How a nanobody meets the strand face of a RelE/StbE-family toxin

Picture a surface built mostly from neighboring beta strands, edged by loops and a short piece of helix. It mixes greasy side chains with charged ones, acidic and basic, and this is what our binder covers. The target is an addiction module toxin of the RelE/StbE family, from Chloroflexota; the binder is a nanobody of 120 residues. Every structure and every binding outcome here is a computed estimate, still awaiting a test at the bench.

Target sequence: MTYRLKLTRQARAEIDTLPGNMRQRIRRTIAQLAENPRPDNAKALRGELRGYYRVRIEAYRIIYTVDDDVVVVEVVRVAKRSPRTYDHL
Starting nanobody sequence: EVQLAESGGGLVEPGGSLRLSCAASGRTDNIVQMGWGRQAPGKQRELVATIRSEFLTSYVDSVKGRFTISRDNAKNTVYLQMNSLKPEDTAVYYCNAINPNDIFKGKGSWGQGTQVTVSS

Co-folded model of the target and the binder:
């Protein structure tokens, strides 16, 4: 089953600013989420972020949601890890 | 920054109903999820209902079938219709909003709360 991909405005902007090789890798990984939205290397986030998932690629994190009822994966962020941002993740 | 204003709390008898409202103002352009949490005396605050997009809703088991979350996107307002209320539902109810920056902080924004008391 193939999920429809959506990107938030912020996620699209973040992807557009990536170096060309990393941008290609991120796009490929996002495309793979459409075929398998919960790969083994995805982490389900907890607490107030229940329903969100994270996949890592080097220093970058892809944050997304999955809706099985409407068959959609929505990418919310594509961001590089920051010491201040990831203190508890 | 987003500001959240709750209303609609009060005292109600068991089996009664209440409708909570939460208006979002300020920086509302990036809100990806809204919801309601509650905190009973001596307990931690828990999310009880969330809404993403127009129709993606989630509920904790203890309120399924009794509570309904909905939103009016034009007004950036979310509602919680609470039916068949029980004494166990007594808590301060807080509105919640999540934007993309909140994801890395591990928490969203919360309102000041509105008291719901279910007692005969």
């Amino acid at each position: 089953m193939t999920y429809r991909l959506k990107l938030t405005r912020q996620a699209r902007a973040e992807i557009d600013t990536l170096p060309g090789n990393m941008r290609q890798r991120i796009r490929r990984t996002i495309a793979q989420l459409a075929e398998n939205p919960r790969p083994d290397n995805a982490k389900a986030l907890r607490g107030e972020l229940r329903g969100y998932y994270r996949v890592r690629i080097e220093a970058y994190r892809i944050i997304y949601t999955v809706d099985d009822d409407v068959v959609v994966v929505e990418v919310v962020r594509v961001a590089k890890r920051s010491p201040r941002t990831y203190d508890h993740l | 920054e987003v500001q959240l204003a709750e209303s609609g709390g009060g005292l109600v008898e068991p089996g009664g109903s209440l409708r909570l409202s939460c208006a979002a103002s300020g920086r509302t352009d990036n809100i990806v999820q809204m919801g309601w949490g509650r905190q009973a005396p001596g307990k931690q605050r828990e999310l009880v209902a969330t809404i993403r997009s127009e129709f993606l809703t989630s509920y904790v088991d203890s309120v399924k079938g009794r509570f309904t979350i909905s939103r009016d996107n034009a007004k950036n307002t979310v509602y919680l219709q609470m039916n068949s209320l029980k004494p166990e539902d007594t808590a301060v109810y807080y509105c919640n909003a999540i934007n993309p920056n909140d994801i890395f902080k591990g928490k969203g924004s919360w309102g000041q709360g509105t008291q719901v008391t279910v007692s005969s």

Residues are counted straight along each chain, not by an antibody numbering scheme. On the target, Ile63, Val76 and Ala79 offer greasy surface, Glu48, Asp67 and Glu74 carry negative charge, and Arg77 carries positive charge. In the starting model, the nanobody's third loop (CDR3) covers much of this, with Ile103 and Phe104 against the strands. Gln33 in CDR1 rests on the target's Tyr52, Arg52 and Leu56 in CDR2 lie over Thr65 and Asp67, and the framework residues Leu47 and Trp110 meet Glu48. Each candidate below changes the running best, which at the outset is this design.

What happens if the long, charged arginine at position 52, in CDR2, becomes a small threonine, R52T? The candidate is less likely to bind, by the model, and the starting design stays. Arg52 lies against the target's Thr65, while the model gives no dependable placement for Thr52. The likely loss is reach and positive charge, on a surface with acidic residues nearby.

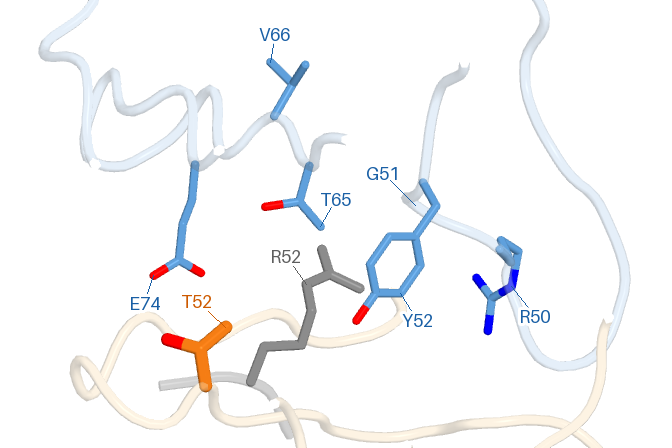
Close-up of R52T, with the old side chain in gray, the new one in orange and target residues Thr65 and Glu74 among those in blue. Each close-up shows one of several predicted models, with close polar atoms joined by dashes; the text follows the consensus of the predictions, so the two can differ.

Can a positive charge be added nearby in CDR2, with T57K? Predicted binding is about unchanged, and the substitution is not kept. Thr57 has no lasting contact with the target, and Lys57 comes only marginally close to Asp67. Opposite charges attract, but this touch is probably too slight to matter. Elsewhere, the binder's Ile103 no longer rests on Tyr52.

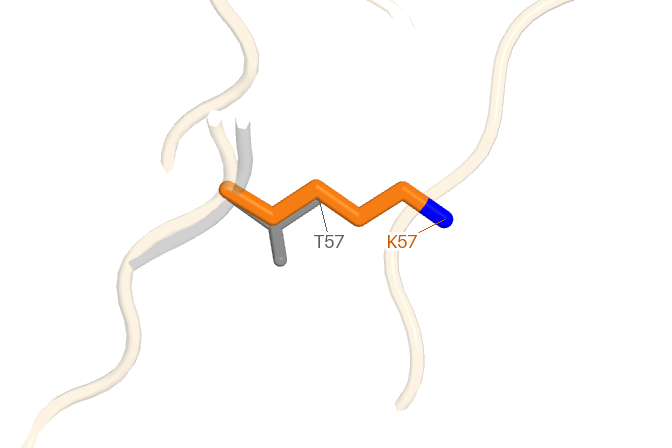
Close-up of T57K, with the old binder laid onto the new pose and no target residue near enough to be drawn.

Now three positions at once: what does L56D/I103P/F104L do, with one change in CDR2 and two in CDR3? Predicted binding is reduced, so the running best stands. Before the change, Leu56 covers Asp67, Ile103 fills in among Leu49, Tyr52, Ile63 and Val76, and Phe104 spans Ile63 to Tyr86, its backbone hydrogen-bonded to His88. None of the replacements is placed reliably. Putting an aspartate near the target's own Asp67 may invite repulsion, but the three effects cannot be separated.

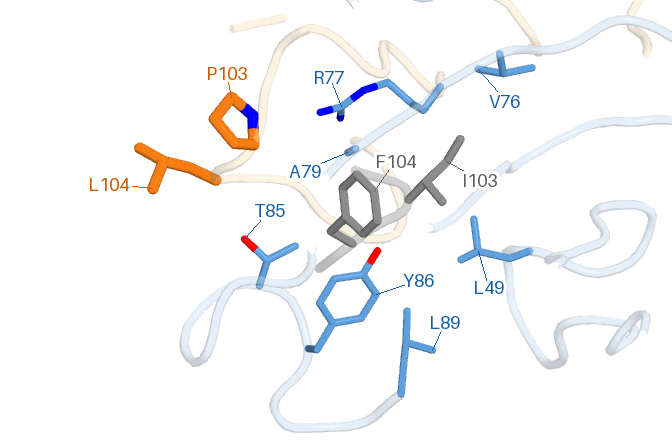
Close-up of I103P and F104L from this candidate, laid onto the earlier design's pose, with target residues Leu49, Val76, Arg77 and Ala79 among those drawn.

How does Q33E/S58N/F104L fare, with one substitution each in CDR1, CDR2 and CDR3? This one, too, has lower predicted affinity and is dropped. Gln33 had rested on Tyr52, Ser58 had only grazed Arg50, and Phe104 had its broad contact with the strands. The model is unsure where all three new side chains go. Q33E brings a negative charge to a target surface that already has several, a possible cost, though the trio hides which member matters.

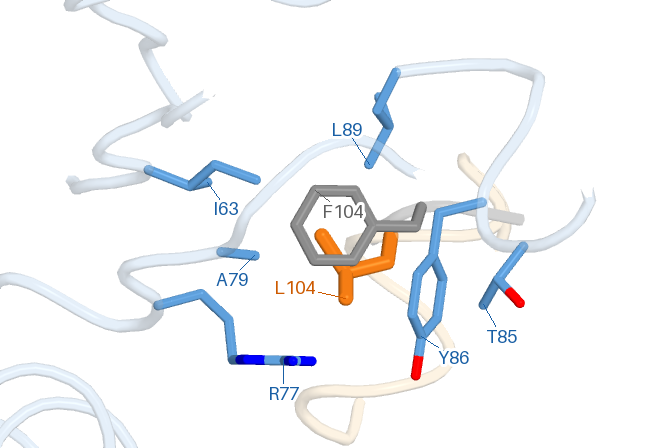
Close-up of F104L from this candidate, with target residues Ile63, Arg77, Ala79 and Tyr86 among those drawn.

And if Arg52 turns greasy while CDR3 changes at two places, as in R52I/F104W/K107H? By the model, this candidate is less likely to bind, and the starting design remains the one to beat. Arg52 had covered Thr65, Phe104 had covered the strand surface around Arg77 and Ala79, and Lys107 had made only a glancing contact with Glu48. No new side chain has a trustworthy position. Losing the charge of Arg52 may contribute, as it may have with R52T, but the larger tryptophan could matter as well.

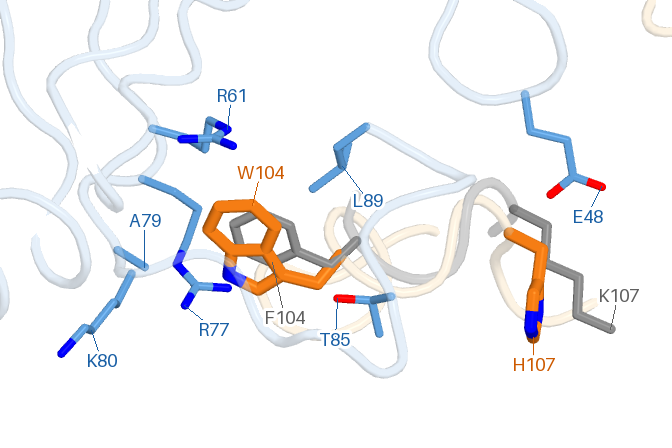
Close-up of F104W and K107H from this candidate, with target residues Glu48, Arg77 and Ala79 among those drawn.

What does one extra hydroxyl do at position 104, in F104Y? Very little: predicted binding stays about the same, and phenylalanine is retained. Phe104 lies over Ile63, Arg77, Ala79, Thr85 and Tyr86, and its backbone bonds to His88. Tyr104 has no dependable placement, so its contacts cannot be compared. Both rings are aromatic and similar in size, which may be why the estimate hardly moves.

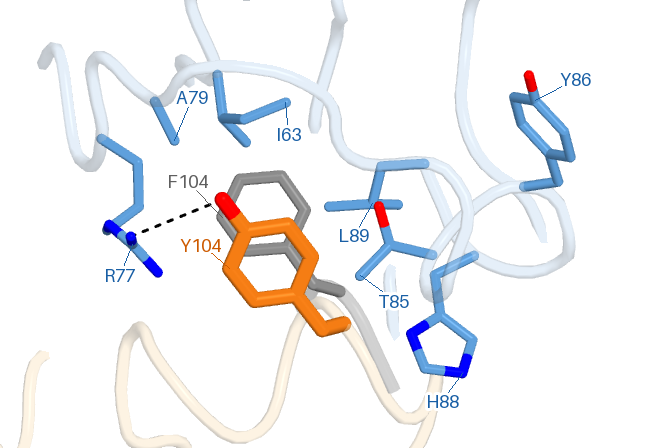
Close-up of F104Y, with target residues Ile63, Arg77, Ala79 and Tyr86 among those drawn.

Suppose E54S/L56I in CDR2 is joined by P100Y in CDR3. What then? Predicted binding is improved, and all three substitutions enter the running best. Glu54 had no steady partner; Ser54 hydrogen-bonds to the target's Glu74. Ile56 keeps the contact with Asp67, and Tyr100 keeps Gln10, Val76 and Arg77, along with the backbone hydrogen bond to Arg77. Around them, Asn96 and Ile98 now engage Glu48 and Asn101 reaches Leu89, while Ile103 leaves Tyr52. Removing a negative charge near Glu74 plausibly helps, but the gain belongs to the set.

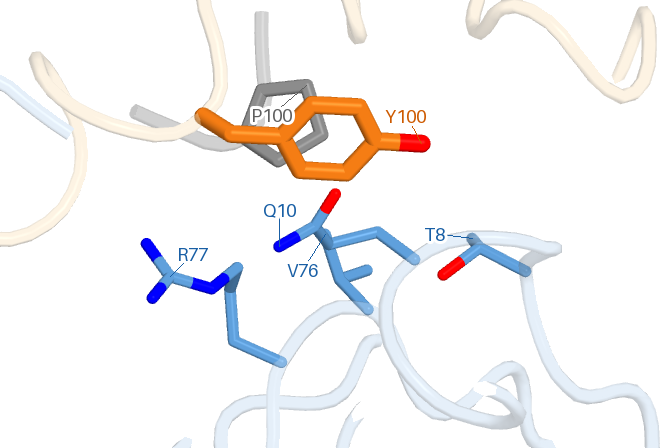
Close-up of P100Y from this candidate, with target residues Thr8, Gln10, Val76 and Arg77 drawn.

With that set in place, does the exact shape of a greasy residue matter at position 103 of CDR3, in I103L? Not noticeably: predicted affinity is about level, and isoleucine stays. Ile103 touches Leu49, Ile63 and Val76; Leu103 holds on to Ile63 but exchanges the other two for Tyr52 and Arg77. Contacts from Ile98 to Glu48 and from Asn101 to Leu89 disappear. The two side chains are equally greasy and nearly equal in size, so gains and losses may roughly cancel.

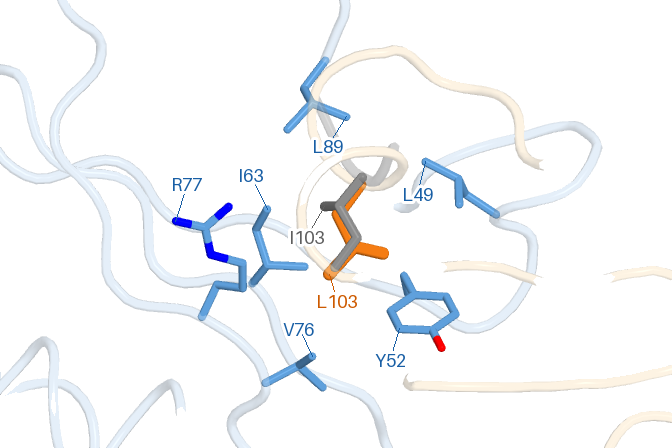
Close-up of I103L, with target residues Leu49, Tyr52, Ile63 and Val76 among those drawn.

Near the end of CDR3 sits a glycine. What if it gains a large ring, as in G108H? Predicted binding falls a long way, and the glycine is kept. The backbone of Gly108 hydrogen-bonds to the target's Glu48, whereas His108 has no reliable pose. Glycine has no side chain, so the likeliest trouble is bulk where the backbone lies close to the target.

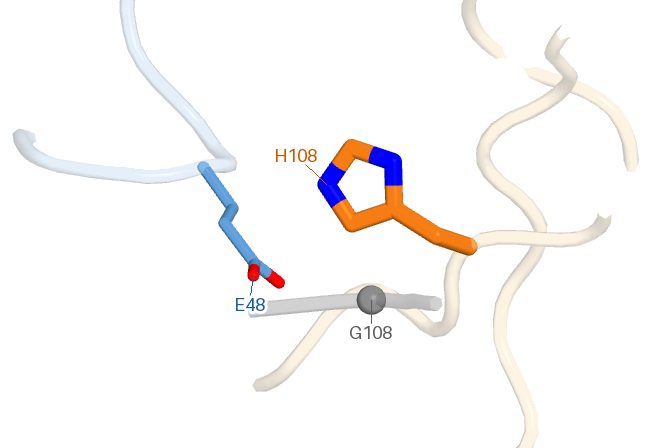
Close-up of G108H, with target residue Glu48 drawn.

Could a long but uncharged side chain serve at position 52, with R52M? The model makes this candidate far less likely to bind, and arginine remains. In the running best, Arg52 packs against Thr65, hydrogen-bonds to it and forms a salt bridge with Glu74. Met52 is not confidently placed. Methionine has length but no charge, so it cannot replace the salt bridge, which probably counts for much here.

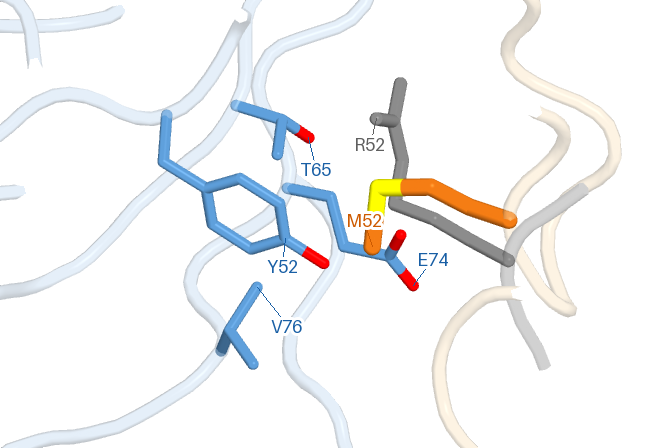
Close-up of R52M, with target residues Tyr52, Thr65, Glu74 and Val76 drawn.

Is the hydroxyl of Tyr100 needed, or will the ring alone do, as in Y100F? Predicted affinity is lower, and tyrosine stays. Yet Phe100 keeps every contact listed for Tyr100: Gln10, Val76, Arg77 and the backbone hydrogen bond. The visible losses lie elsewhere, in Arg52's polar links to Thr65 and Glu74 and in Asn101's contact with Leu89. The missing hydroxyl may disturb the interface indirectly, but the local contacts do not show how.

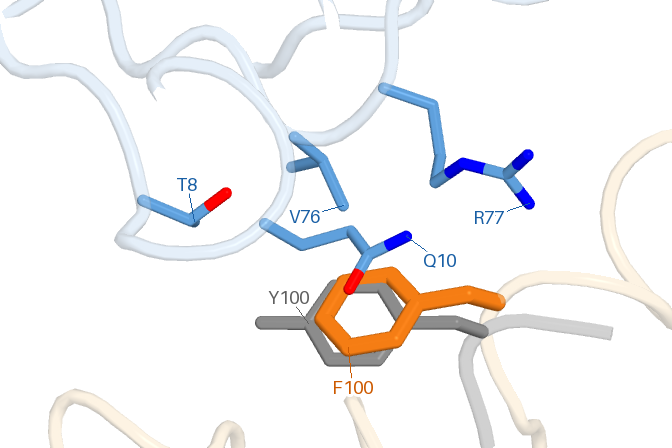
Close-up of Y100F, with target residues Thr8, Gln10, Val76 and Arg77 drawn.

What if the next residue along, Asn101, takes a negative charge, N101D? Predicted binding is much the same, and the asparagine is not replaced. Its side chain packs against Leu89 and hydrogen-bonds to that residue's backbone; Asp101 gives this up for a faint touch on Arg77. Val32, in CDR1, also leaves Val76. The contact with Leu89 seems to be worth little in the estimate.

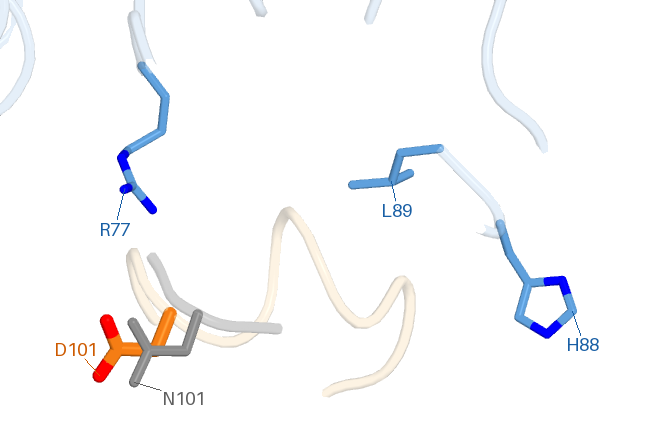
Close-up of N101D, with target residues Arg77, His88 and Leu89 drawn.

And if Asn101 is simply lengthened, keeping its amide, in N101Q? Again the prediction shows no real change, and asparagine stays. Gln101 loses both the packing and the hydrogen bond at Leu89 and only skims Arg77. Two quite different replacements give the same answer, which suggests a tolerant position.

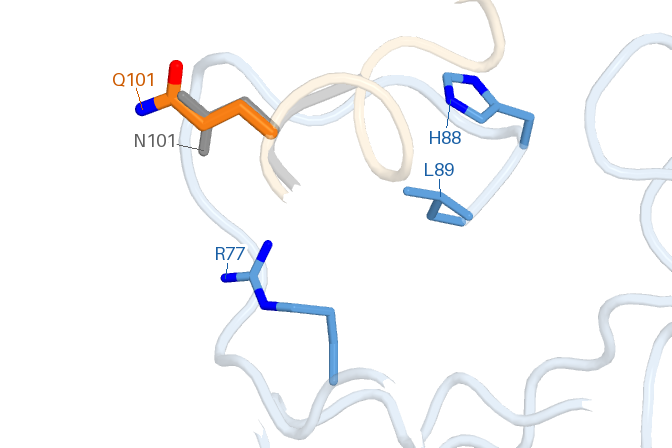
Close-up of N101Q, with target residues Arg77, His88 and Leu89 drawn.

F104L has appeared twice in company; what does it do alone, on the current background? Predicted binding is improved, and Leu104 joins the running best. It keeps Phe104's contacts with Arg77 and Ala79. Meanwhile Ile103 picks up Tyr52 and Arg77 but lets go of Leu49, and the contacts of Val32 with Val76 and of Asn101 with Leu89 vanish. A smaller side chain may leave Ile103 more room to settle. The earlier, weaker predictions had other substitutions and another background, so they do not contradict this one.

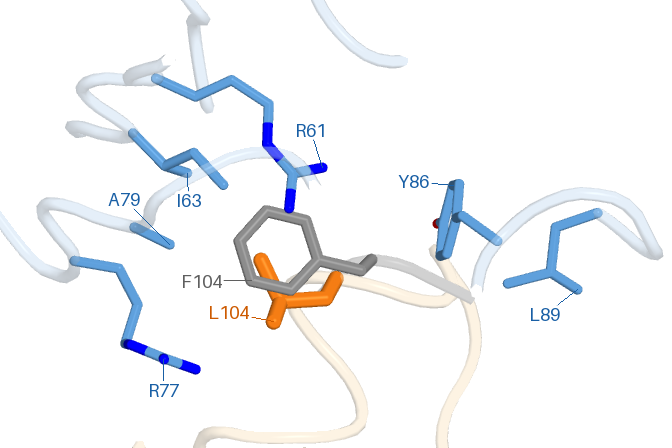
Close-up of F104L on its own, with target residues Ile63, Arg77, Ala79 and Tyr86 among those drawn.

Back at the glycine, what does a rigid residue do, in G108P? Predicted affinity is very much lower, and Gly108 stays. The hydrogen bond between its backbone and Glu48 is again the contact at stake, and Pro108 is not placed with confidence. Like histidine, proline adds bulk that glycine lacks, which probably does not suit this tight spot.

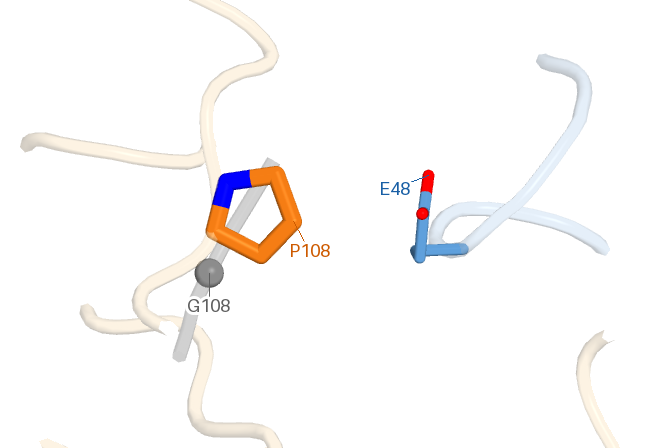
Close-up of G108P, with target residue Glu48 drawn.

Does moving a single methyl branch matter at position 98 of CDR3, in I98L? Here the model does see a difference: the candidate is more likely to bind, and Leu98 is carried forward. Ile98 touches Glu48 and Leu49, while Leu98 retains only Glu48. Fewer contacts with a better prediction is a result the contacts do not explain.

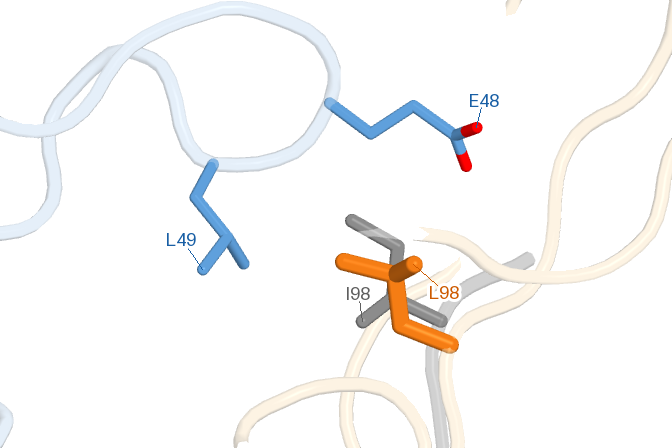
Close-up of I98L, with target residues Glu48 and Leu49 drawn.

Can a greasy side chain of similar length stand in for Gln33 in CDR1, with Q33M? Predicted binding is sharply reduced, and glutamine remains. Gln33 both packs on Tyr52 and hydrogen-bonds to it; Met33 makes only light contact with Tyr52 and Glu48. Asn96 loses its hydrogen bond to Glu48, too, and new backbone bonds from Ile103 and Leu104 to His88 do not make up the difference. Methionine's side chain is a poor substitute for a polar amide, the probable weakness here.

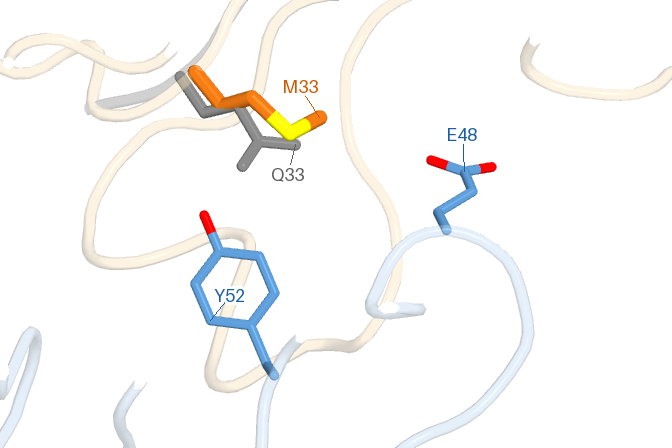
Close-up of Q33M, with target residues Glu48 and Tyr52 drawn.

How much does the positive charge at position 107 of CDR3 contribute, if K107S removes it? Apparently not much: predicted binding is about unchanged, and the lysine is left in place. Lys107 and Ser107 alike make only a passing contact with Glu48, so the charge is probably not well used.

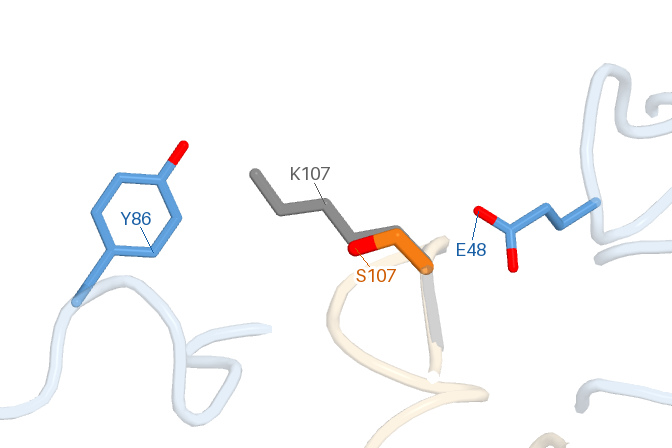
Close-up of K107S, with target residues Glu48 and Tyr86 drawn.

Finally, can an idle position be put to work, by giving CDR3 a large aromatic ring with K105Y? The candidate is less likely to bind, by the model, and Lys105 stays. The lysine has no lasting contact in the running best, whereas Tyr105 packs against the target's Ser82. An added contact is thus no guarantee of a better prediction, and the contacts do not show where the cost arises.

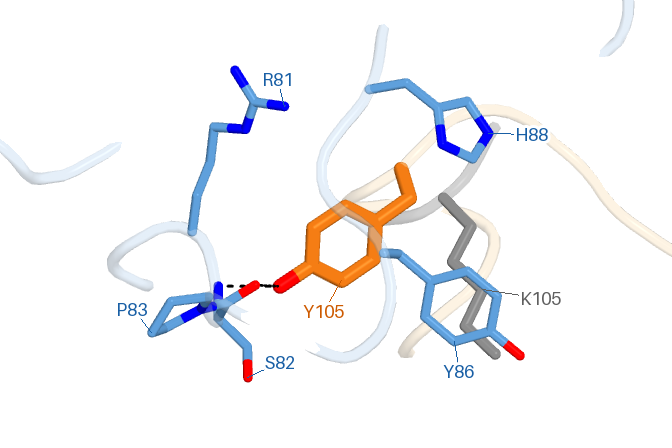
Close-up of K105Y, with target residues Ser82, Pro83, Tyr86 and His88 among those drawn.

The running best is now the overall best: the starting design with E54S/L56I/P100Y, F104L and I98L. Its predicted binding is far better than that of the start, and its modelled interface is confident.

Final nanobody sequence: EVQLAESGGGLVEPGGSLRLSCAASGRTDNIVQMGWGRQAPGKQRELVATIRSSFITSYVDSVKGRFTISRDNAKNTVYLQMNSLKPEDTAVYYCNALNYNDILKGKGSWGQGTQVTVSS

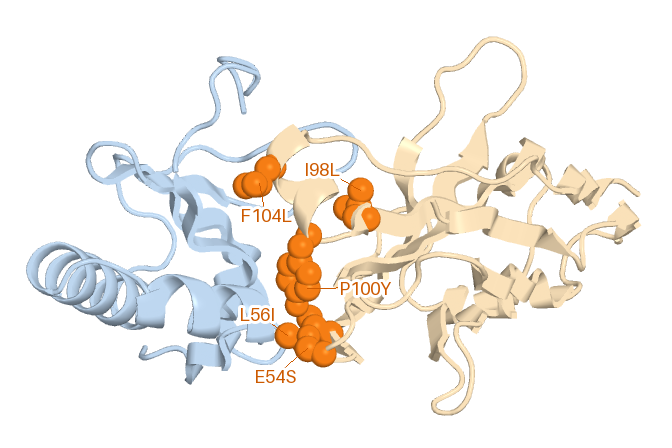
The whole final complex, with the target in pale blue, the binder in pale orange and the side chains that differ from the start as orange spheres.

So what does this target want from a binder? The predictions favor a long, positively charged arginine at position 52, facing Thr65 and Glu74; no uncharged replacement held up, though isoleucine was tried only in company. They favor glutamine at 33, polar enough to bond with Tyr52, and glycine at 108, where the backbone meets Glu48 and added bulk is best avoided. At 100, tyrosine is preferred to phenylalanine; its advantage over proline is less certain, since it arrived with Ser54 and Ile56. Over the strands, position 103 accepts either isoleucine or leucine, while leucine is favored at 104 and 98 in the later background. Positions 57, 101 and 107 tolerate the changes tried, so they offer little leverage. Avoid trading away the polar partners of Glu74 and Tyr52, and do not count a new contact, such as Tyr105 on Ser82, as a gain in itself.